Interviewer: The target is a DUF7448 domain-containing protein from a viral metagenome, possibly just one domain of it.

Target sequence: MFKYKYKENLVRQGYDDWWADLEYDPGEGPEHVEEWYECFKADYLGGIEDMKKQMTTYPKNMTIDTLLGKSLTSIEGDVGTKKITFQTANNETYELSHDQDCCEEVYVVDISGDLQDLIKHPILLAEEIISANSVPDEIKYIDQDKYLYGDSFTWTFYKLATIKGSVTIRWLGTSNGYYSESVDFVRIS

Starting minibinder: SEYIVQEYVSAFEEILEENPDLSESQQQRALKYFGKLLRELLGPESKEEIKKINKIGREIIEELN

Here is the predicted structure of the unmutated complex.
Amino acid sequence: MFKYKYKENLVRQGYDDWWADLEYDPGEGPEHVEEWYECFKADYLGGIEDMKKQMTTYPKNMTIDTLLGKSLTSIEGDVGTKKITFQTANNETYELSHDQDCCEEVYVVDISGDLQDLIKHPILLAEEIISANSVPDEIKYIDQDKYLYGDSFTWTFYKLATIKGSVTIRWLGTSNGYYSESVDFVRIS
Amino acid sequence: SEYIVQEYVSAFEEILEENPDLSESQQQRALKYFGKLLRELLGPESKEEIKKINKIGREIIEELN
């Protein structure tokens, strides 16, 4: 309750800032100012509520732990690539990739372990670990000057294991801080 | 402007407060999705605000963990 009263004041401040930043006088006069404010407020509040709604479904998005208990028949991808594809014994195809927008870079920088250890046996561990901007201790050995360019970094690690062994797939996302640096896990067939 | 940053940062904090069971990595994943929605909603004219929201969101997650 208290937050919503505070947010109303910020919406009005945002409107006043928007109005003051116009390069031209819209010429509408005082009788139109309240009508413009109500349009501005409706768009603003609608946007925030839409984001809150969409965020409530986020924990329900497909995640790497979907692979738990599945037996893989193939894995395609390597260091330097932008896509890793998993094929299961049930003819399911899953993919790790990034939906490119513009100028960001998201790709595999390291694979620890043997990917072939993930095949034929049920996946016993499937975990995603995300670290932003700091270089995790376990990968400080990589050539950081080669990879760390830009204003923003995201490290995404996938730890997968079977009874045969474990693998860590390490992704790096870089951008100017505006574009997404995420690795996405999706079922494509 | 600064009101956009403050409002959307508060919205993200509320999402984290309502989902206390999220791990740090799940919180980072949520922030990435939040950033995607910001870009769709606000567009490139709010690029500097979105950069700031993303940065503060990462700081919030680090403070919680």

Designer: All structures and binding changes here are computed predictions, not laboratory measurements.

Interviewer: The first trial combines Q6D, Y33G, L37I and L38A. What do the original residues touch?

Designer: Binder Gln6 rests against target Leu10, while binder Tyr33, Leu37 and Leu38 together cover target Met51, Gln54, Met55 and Tyr58. The combination is predicted to destabilize the complex, and no reliable pose emerges. Lost hydrophobic packing may be responsible, but no single mutation can be blamed.

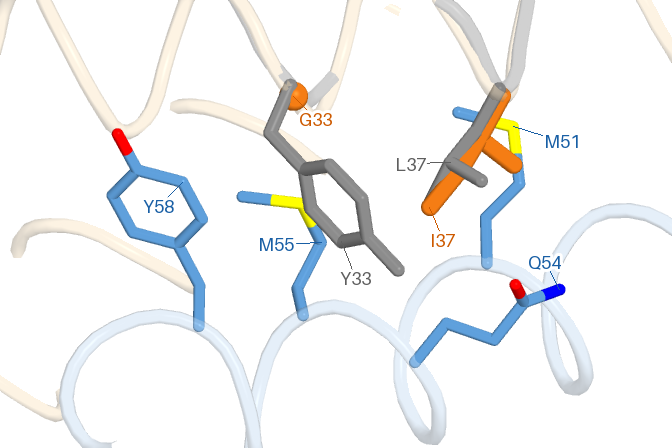
L37I and Y33G are overlaid on the parent pose near target Met51, Gln54, Met55 and Tyr58, with old side chains gray, new ones orange and target residues blue. Here and below, any dashes link polar atoms that lie close in one sampled model; the text counts only contacts that most of the models share.

Interviewer: What about R39Y?

Designer: Binder Arg39, on helix 2, hydrogen-bonds to the backbone of target Tyr178 and lies against Tyr178, Tyr179 and Ser180. Predicted affinity is lower with tyrosine, and the binder's placement becomes uncertain. This target loop may prefer a flexible, positive side chain.

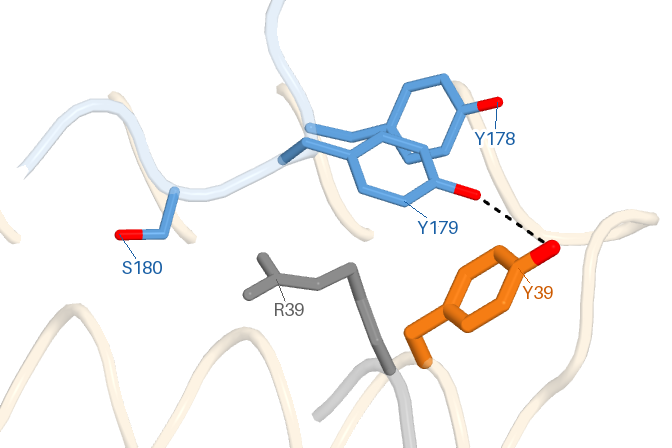
R39Y is shown beside target Tyr178, Tyr179 and Ser180.

Interviewer: And S25E?

Designer: Binder Ser25 nestles against a target strand at Ile129 and Ile130, hydrogen-bonding to the latter's backbone. Glutamate is predicted to destabilize the complex, leaving no dependable pose. A larger side chain probably fits poorly so close to the strand.

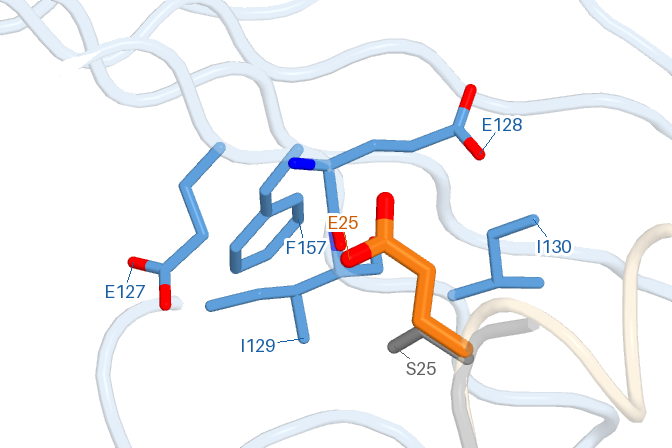
S25E is overlaid on the parent pose near target Glu128, Ile129 and Ile130.

Interviewer: Next come S10K, S25M, R39D and R58T together.

Designer: Besides Ser25 and Arg39, this replaces binder Ser10, which grazes target Lys7, and Arg58 on helix 3. That arginine forms a salt bridge with target Glu181 and hydrogen bonds with Asn133, Ser152, Thr154 and the Phe153 backbone. Predicted affinity is much lower, with no trustworthy pose. Threonine is probably too short to maintain that network, though the other mutations could also contribute.

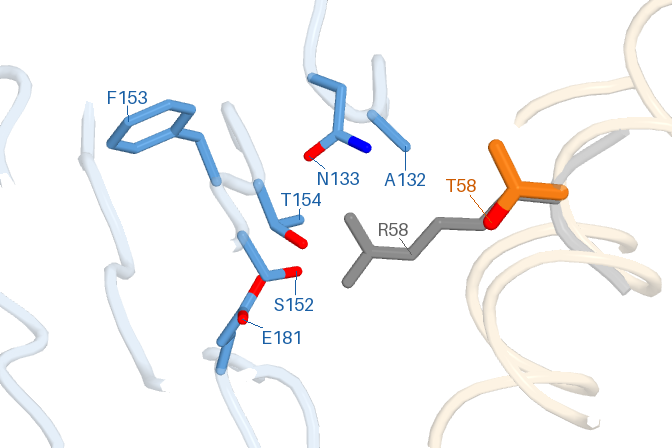
R58T is overlaid on the parent pose near target Asn133, Ser152, Phe153, Thr154 and Glu181.

Interviewer: What does F34G do?

Designer: Binder Phe34 presses on Met51 and Met55 of a target helix. Removing its ring is predicted to destabilize the complex, and the binding geometry is unresolved. Methionines pack well against aromatic rings, so a useful hydrophobic contact is probably lost.

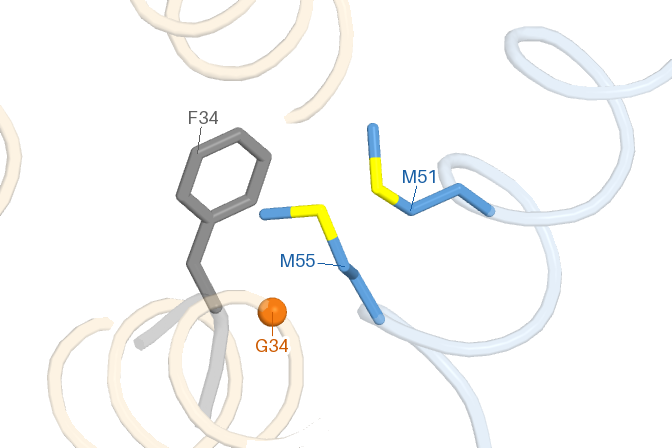
F34G is shown beside target Met51 and Met55.

Interviewer: Suppose F34M is combined with R39E and E62A.

Designer: Binder Phe34 and Arg39 touch the methionines and the Tyr178 loop as before, while Glu62 has no consistent target partner. Predicted affinity is lower, again without a reliable pose. Losing the ring or reversing the charge at position 39 could each explain it.

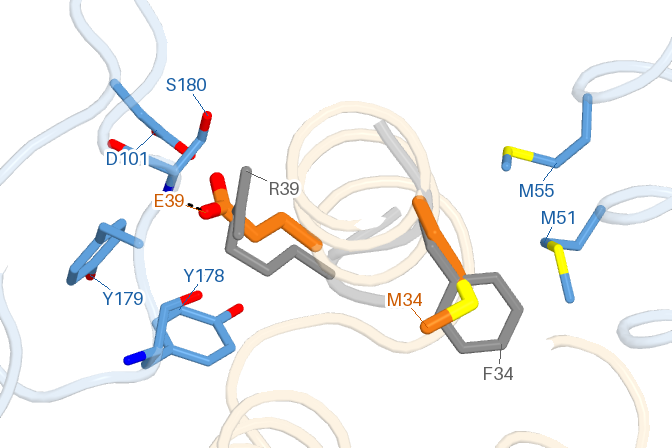
R39E and F34M are shown with target Met51, Met55, Asp101 and Tyr178.

Interviewer: How does Y8N fare?

Designer: Binder Tyr8, on helix 1, lies against target Ile48 and Met51. The mutation is predicted to destabilize the complex, and the binder has no well-defined position. Small, polar asparagine presumably covers this nonpolar surface poorly.

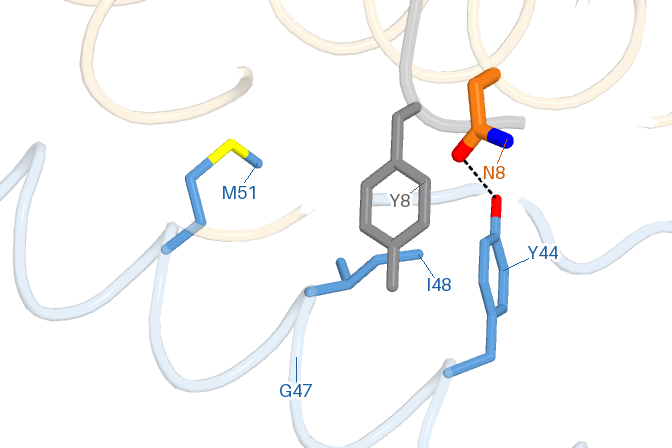
Y8N is shown near target Ile48 and Met51.

Interviewer: And K32M?

Designer: Binder Lys32, on helix 2, hydrogen-bonds to target Thr154 and also touches Ser182. Predicted affinity is much higher, and this variant becomes the parent sequence. Met32 gives up the hydrogen bond, keeps the Ser182 contact and reaches target Ile130. An uncharged chain likely suits the isoleucine and avoids the cost of partly burying a charge.

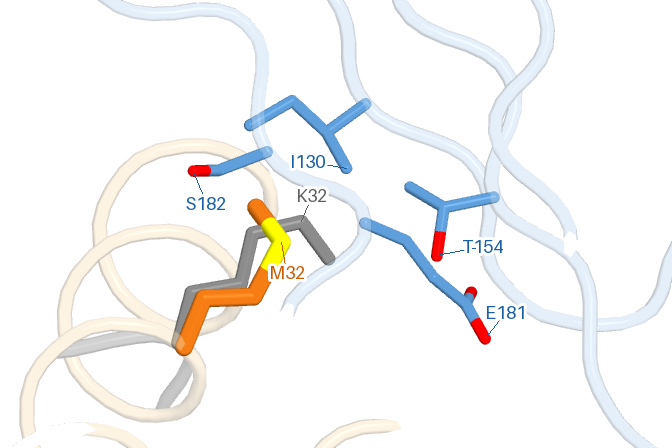
K32M is shown with target Ile130, Thr154 and Ser182.

Interviewer: What happens with K51R?

Designer: Binder Lys51, on helix 3, lies along target Asn176, Gly177 and Tyr178. Predicted affinity is essentially unchanged, so Lys51 stays. Arginine hydrogen-bonds to the Asn176 backbone and still touches the other two, suggesting that either long, positive side chain serves.

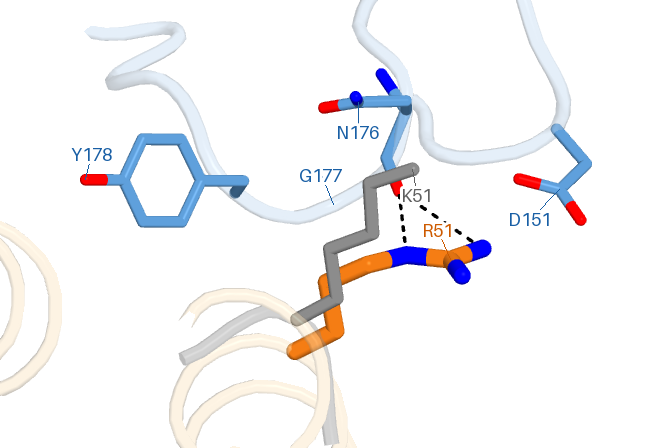
K51R is shown beside target Asn176, Gly177 and Tyr178.

Interviewer: Now take M32K, Y33I and I50V.

Designer: In the parent sequence, Met32 contacts target Ile130 and Ser182, Tyr33 contacts Met55 and Tyr58, and Ile50 contacts Tyr178. The set is predicted to destabilize the complex greatly, with no credible pose, and is dropped. Restoring Lys32 is the likeliest cause, given the previous result there, although this trial cannot separate the mutations.

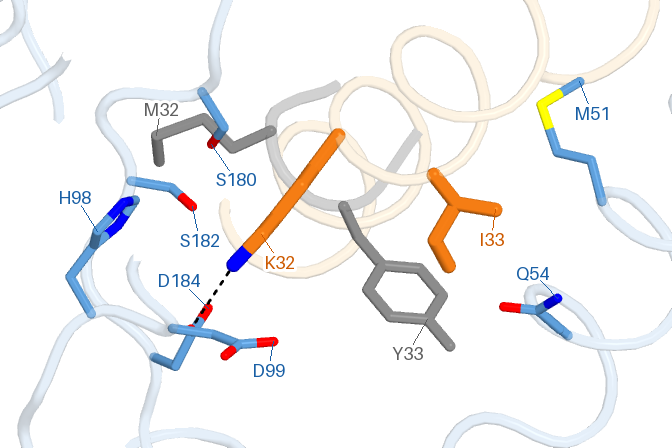
M32K and Y33I are shown with target Met51, Gln54, Ser182 and Asp184.

Interviewer: What about E7S, E13V and L41K?

Designer: Binder Glu7 leans on target Tyr44, Glu13 on Phe2, and Leu41 on Gly47 and Met51. Together the mutations are predicted to stabilize the complex, and all three enter the parent sequence. Ser7 adds a hydrogen bond to Tyr44, Val13 has no persistent partner, and Lys41 retains the Gly47 contact. Binder Val9 and Ser10 also engage target Tyr4, Lys5 and Tyr6, while binder Arg29 loses target Tyr58 and Arg58 loses its Asn133 hydrogen bond. Helix 1 may sit better, but the credit cannot be divided.

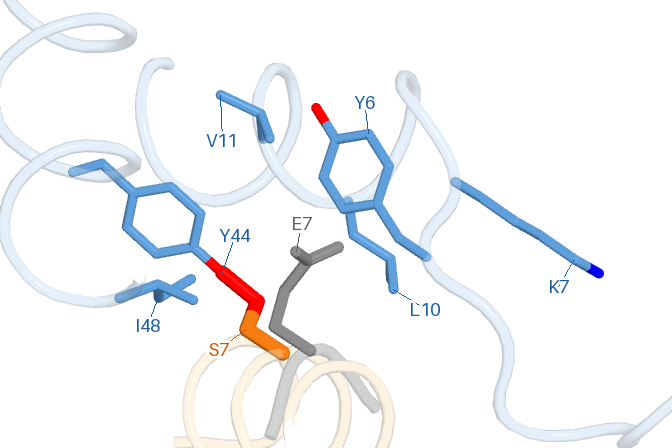
E7S is shown near target Leu10, Tyr44 and Ile48.

Interviewer: And Y3N with I56L and E62H?

Designer: Binder Tyr3 touches target Gly14 and Tyr44, Ile56 touches Tyr4, and Glu62 only brushes Asn133. The set is predicted to leave the complex about as stable, so the parent sequence stands. Asn3 contacts target Gln13 and Gly14, and its backbone hydrogen-bonds to Tyr44. Leu56 only skims Tyr4, and His62 finds no lasting contact. Gains and losses may cancel.

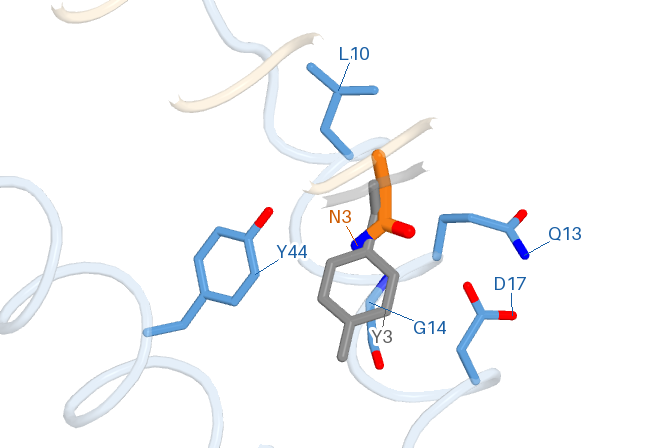
Y3N is shown with target Gln13, Gly14 and Tyr44.

Interviewer: What does P44A do?

Designer: Binder Pro44, in the loop between helices 2 and 3, makes only glancing contact with target Tyr178. Predicted affinity is far lower, no convincing pose remains, and proline stays. The contacts do not explain this, but proline's rigidity may help position the neighboring helices.

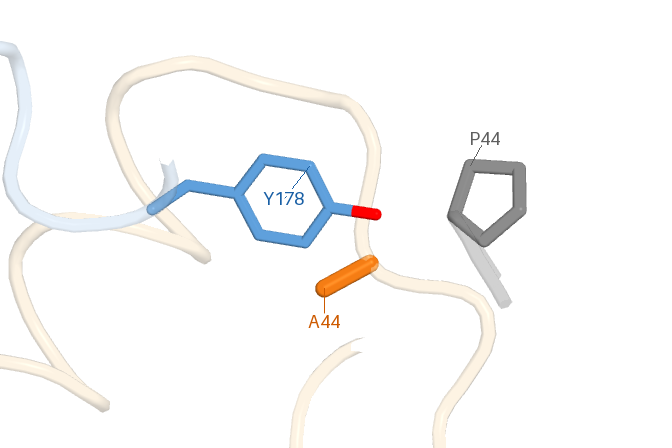
P44A is overlaid on the parent pose near target Tyr178.

Interviewer: How about S10G, A11L, K41Q and I56V?

Designer: Binder Ser10 touches target Lys5 and hydrogen-bonds to the Tyr6 backbone. Binder Ala11 meets target Lys52, Lys41 meets Gly47, and Ile56 meets Tyr4. Predicted affinity stays about level, and none is kept. Leu11 spreads onto target Ile48 and Met51, Gln41 hydrogen-bonds to the Gly47 backbone, and binder Arg58 regains its Asn133 hydrogen bond. However, Gly10 loses serine's hydrogen bond, and binder positions 9, 56 and 60 let go of Tyr4, which plausibly offsets the gains.

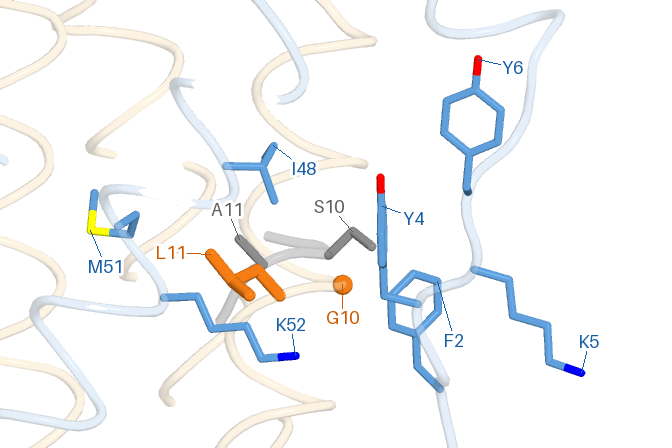
A11L and S10G are shown with target Tyr4, Lys5, Tyr6, Ile48, Met51 and Lys52.

Interviewer: And Y33G, R39K, K47M and I50V?

Designer: Binder Tyr33 covers target Met55 and Tyr58. Binder Arg39, Lys47 and Ile50 surround target Tyr178, with Arg39 bonded to its backbone. This combination is predicted to stabilize the complex and becomes the parent sequence. Lys39 trades that hydrogen bond for a salt bridge with target Asp101, and Lys39, Met47 and Val50 all touch Tyr178. Gly33 scarcely reaches Met55, but binder Leu37 picks up Tyr58.

The salt bridge may help, which would fit the poorer predictions for variants with neutral or acidic residues at 39, though no mutation is isolated. Y33G and I50V also appear in earlier losing sets, so a group's result need not apply to each member.

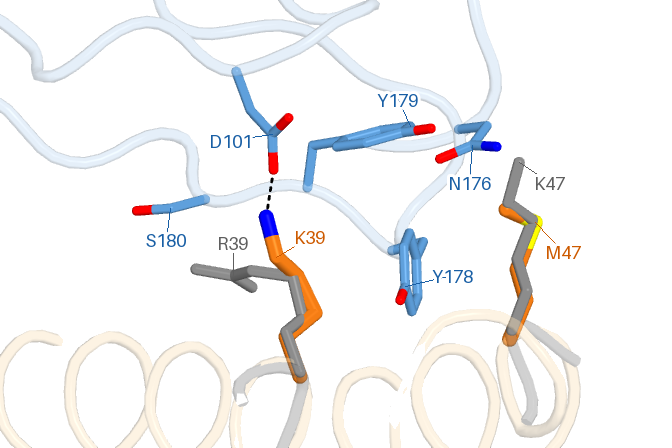
R39K and K47M are shown with target Asp101, Tyr178, Tyr179 and Ser180.

Interviewer: Which design is best overall?

Designer: That last variant, carrying E7S, E13V, K32M, Y33G, R39K, L41K, K47M and I50V. Its predicted affinity is much higher than the starting binder's, and its interface is modelled with confidence.

Final sequence: SEYIVQSYVSAFVEILEENPDLSESQQQRALMGFGKLLKEKLGPESMEEVKKINKIGREIIEELN

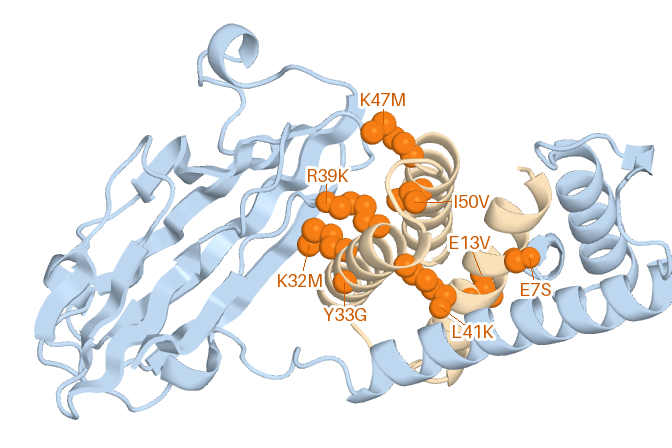
The whole final complex is shown with the target pale blue, the binder pale orange and side chains that differ from the start as orange spheres.

Interviewer: What does this target want from a binder?

Designer: The predictions favor hydrophobic cover for target Met51 and Met55, supplied by binder Tyr8, Phe34, Leu37 and Leu38. Beside target Ile130, they favor a small serine at binder position 25 and methionine at 32, the clearest single gain.

Positive binder residues meet the target's acidic ones in the final model: Arg29 pairs with Glu128 and Asp184, Lys39 with Asp101, and Arg58 with Glu181. Binder Met47, Val50 and Lys51 flank target Tyr178, and Ser7 hydrogen-bonds to target Tyr44, although these contributions are not isolated. Binder positions 3, 41, 56 and 62 appear more tolerant.

The predictions argue against enlarging binder Ser25, restoring lysine at 32, stripping the rings from 8 or 34, removing the positive charge at 39, or swapping Pro44 for alanine, however little it touches the target.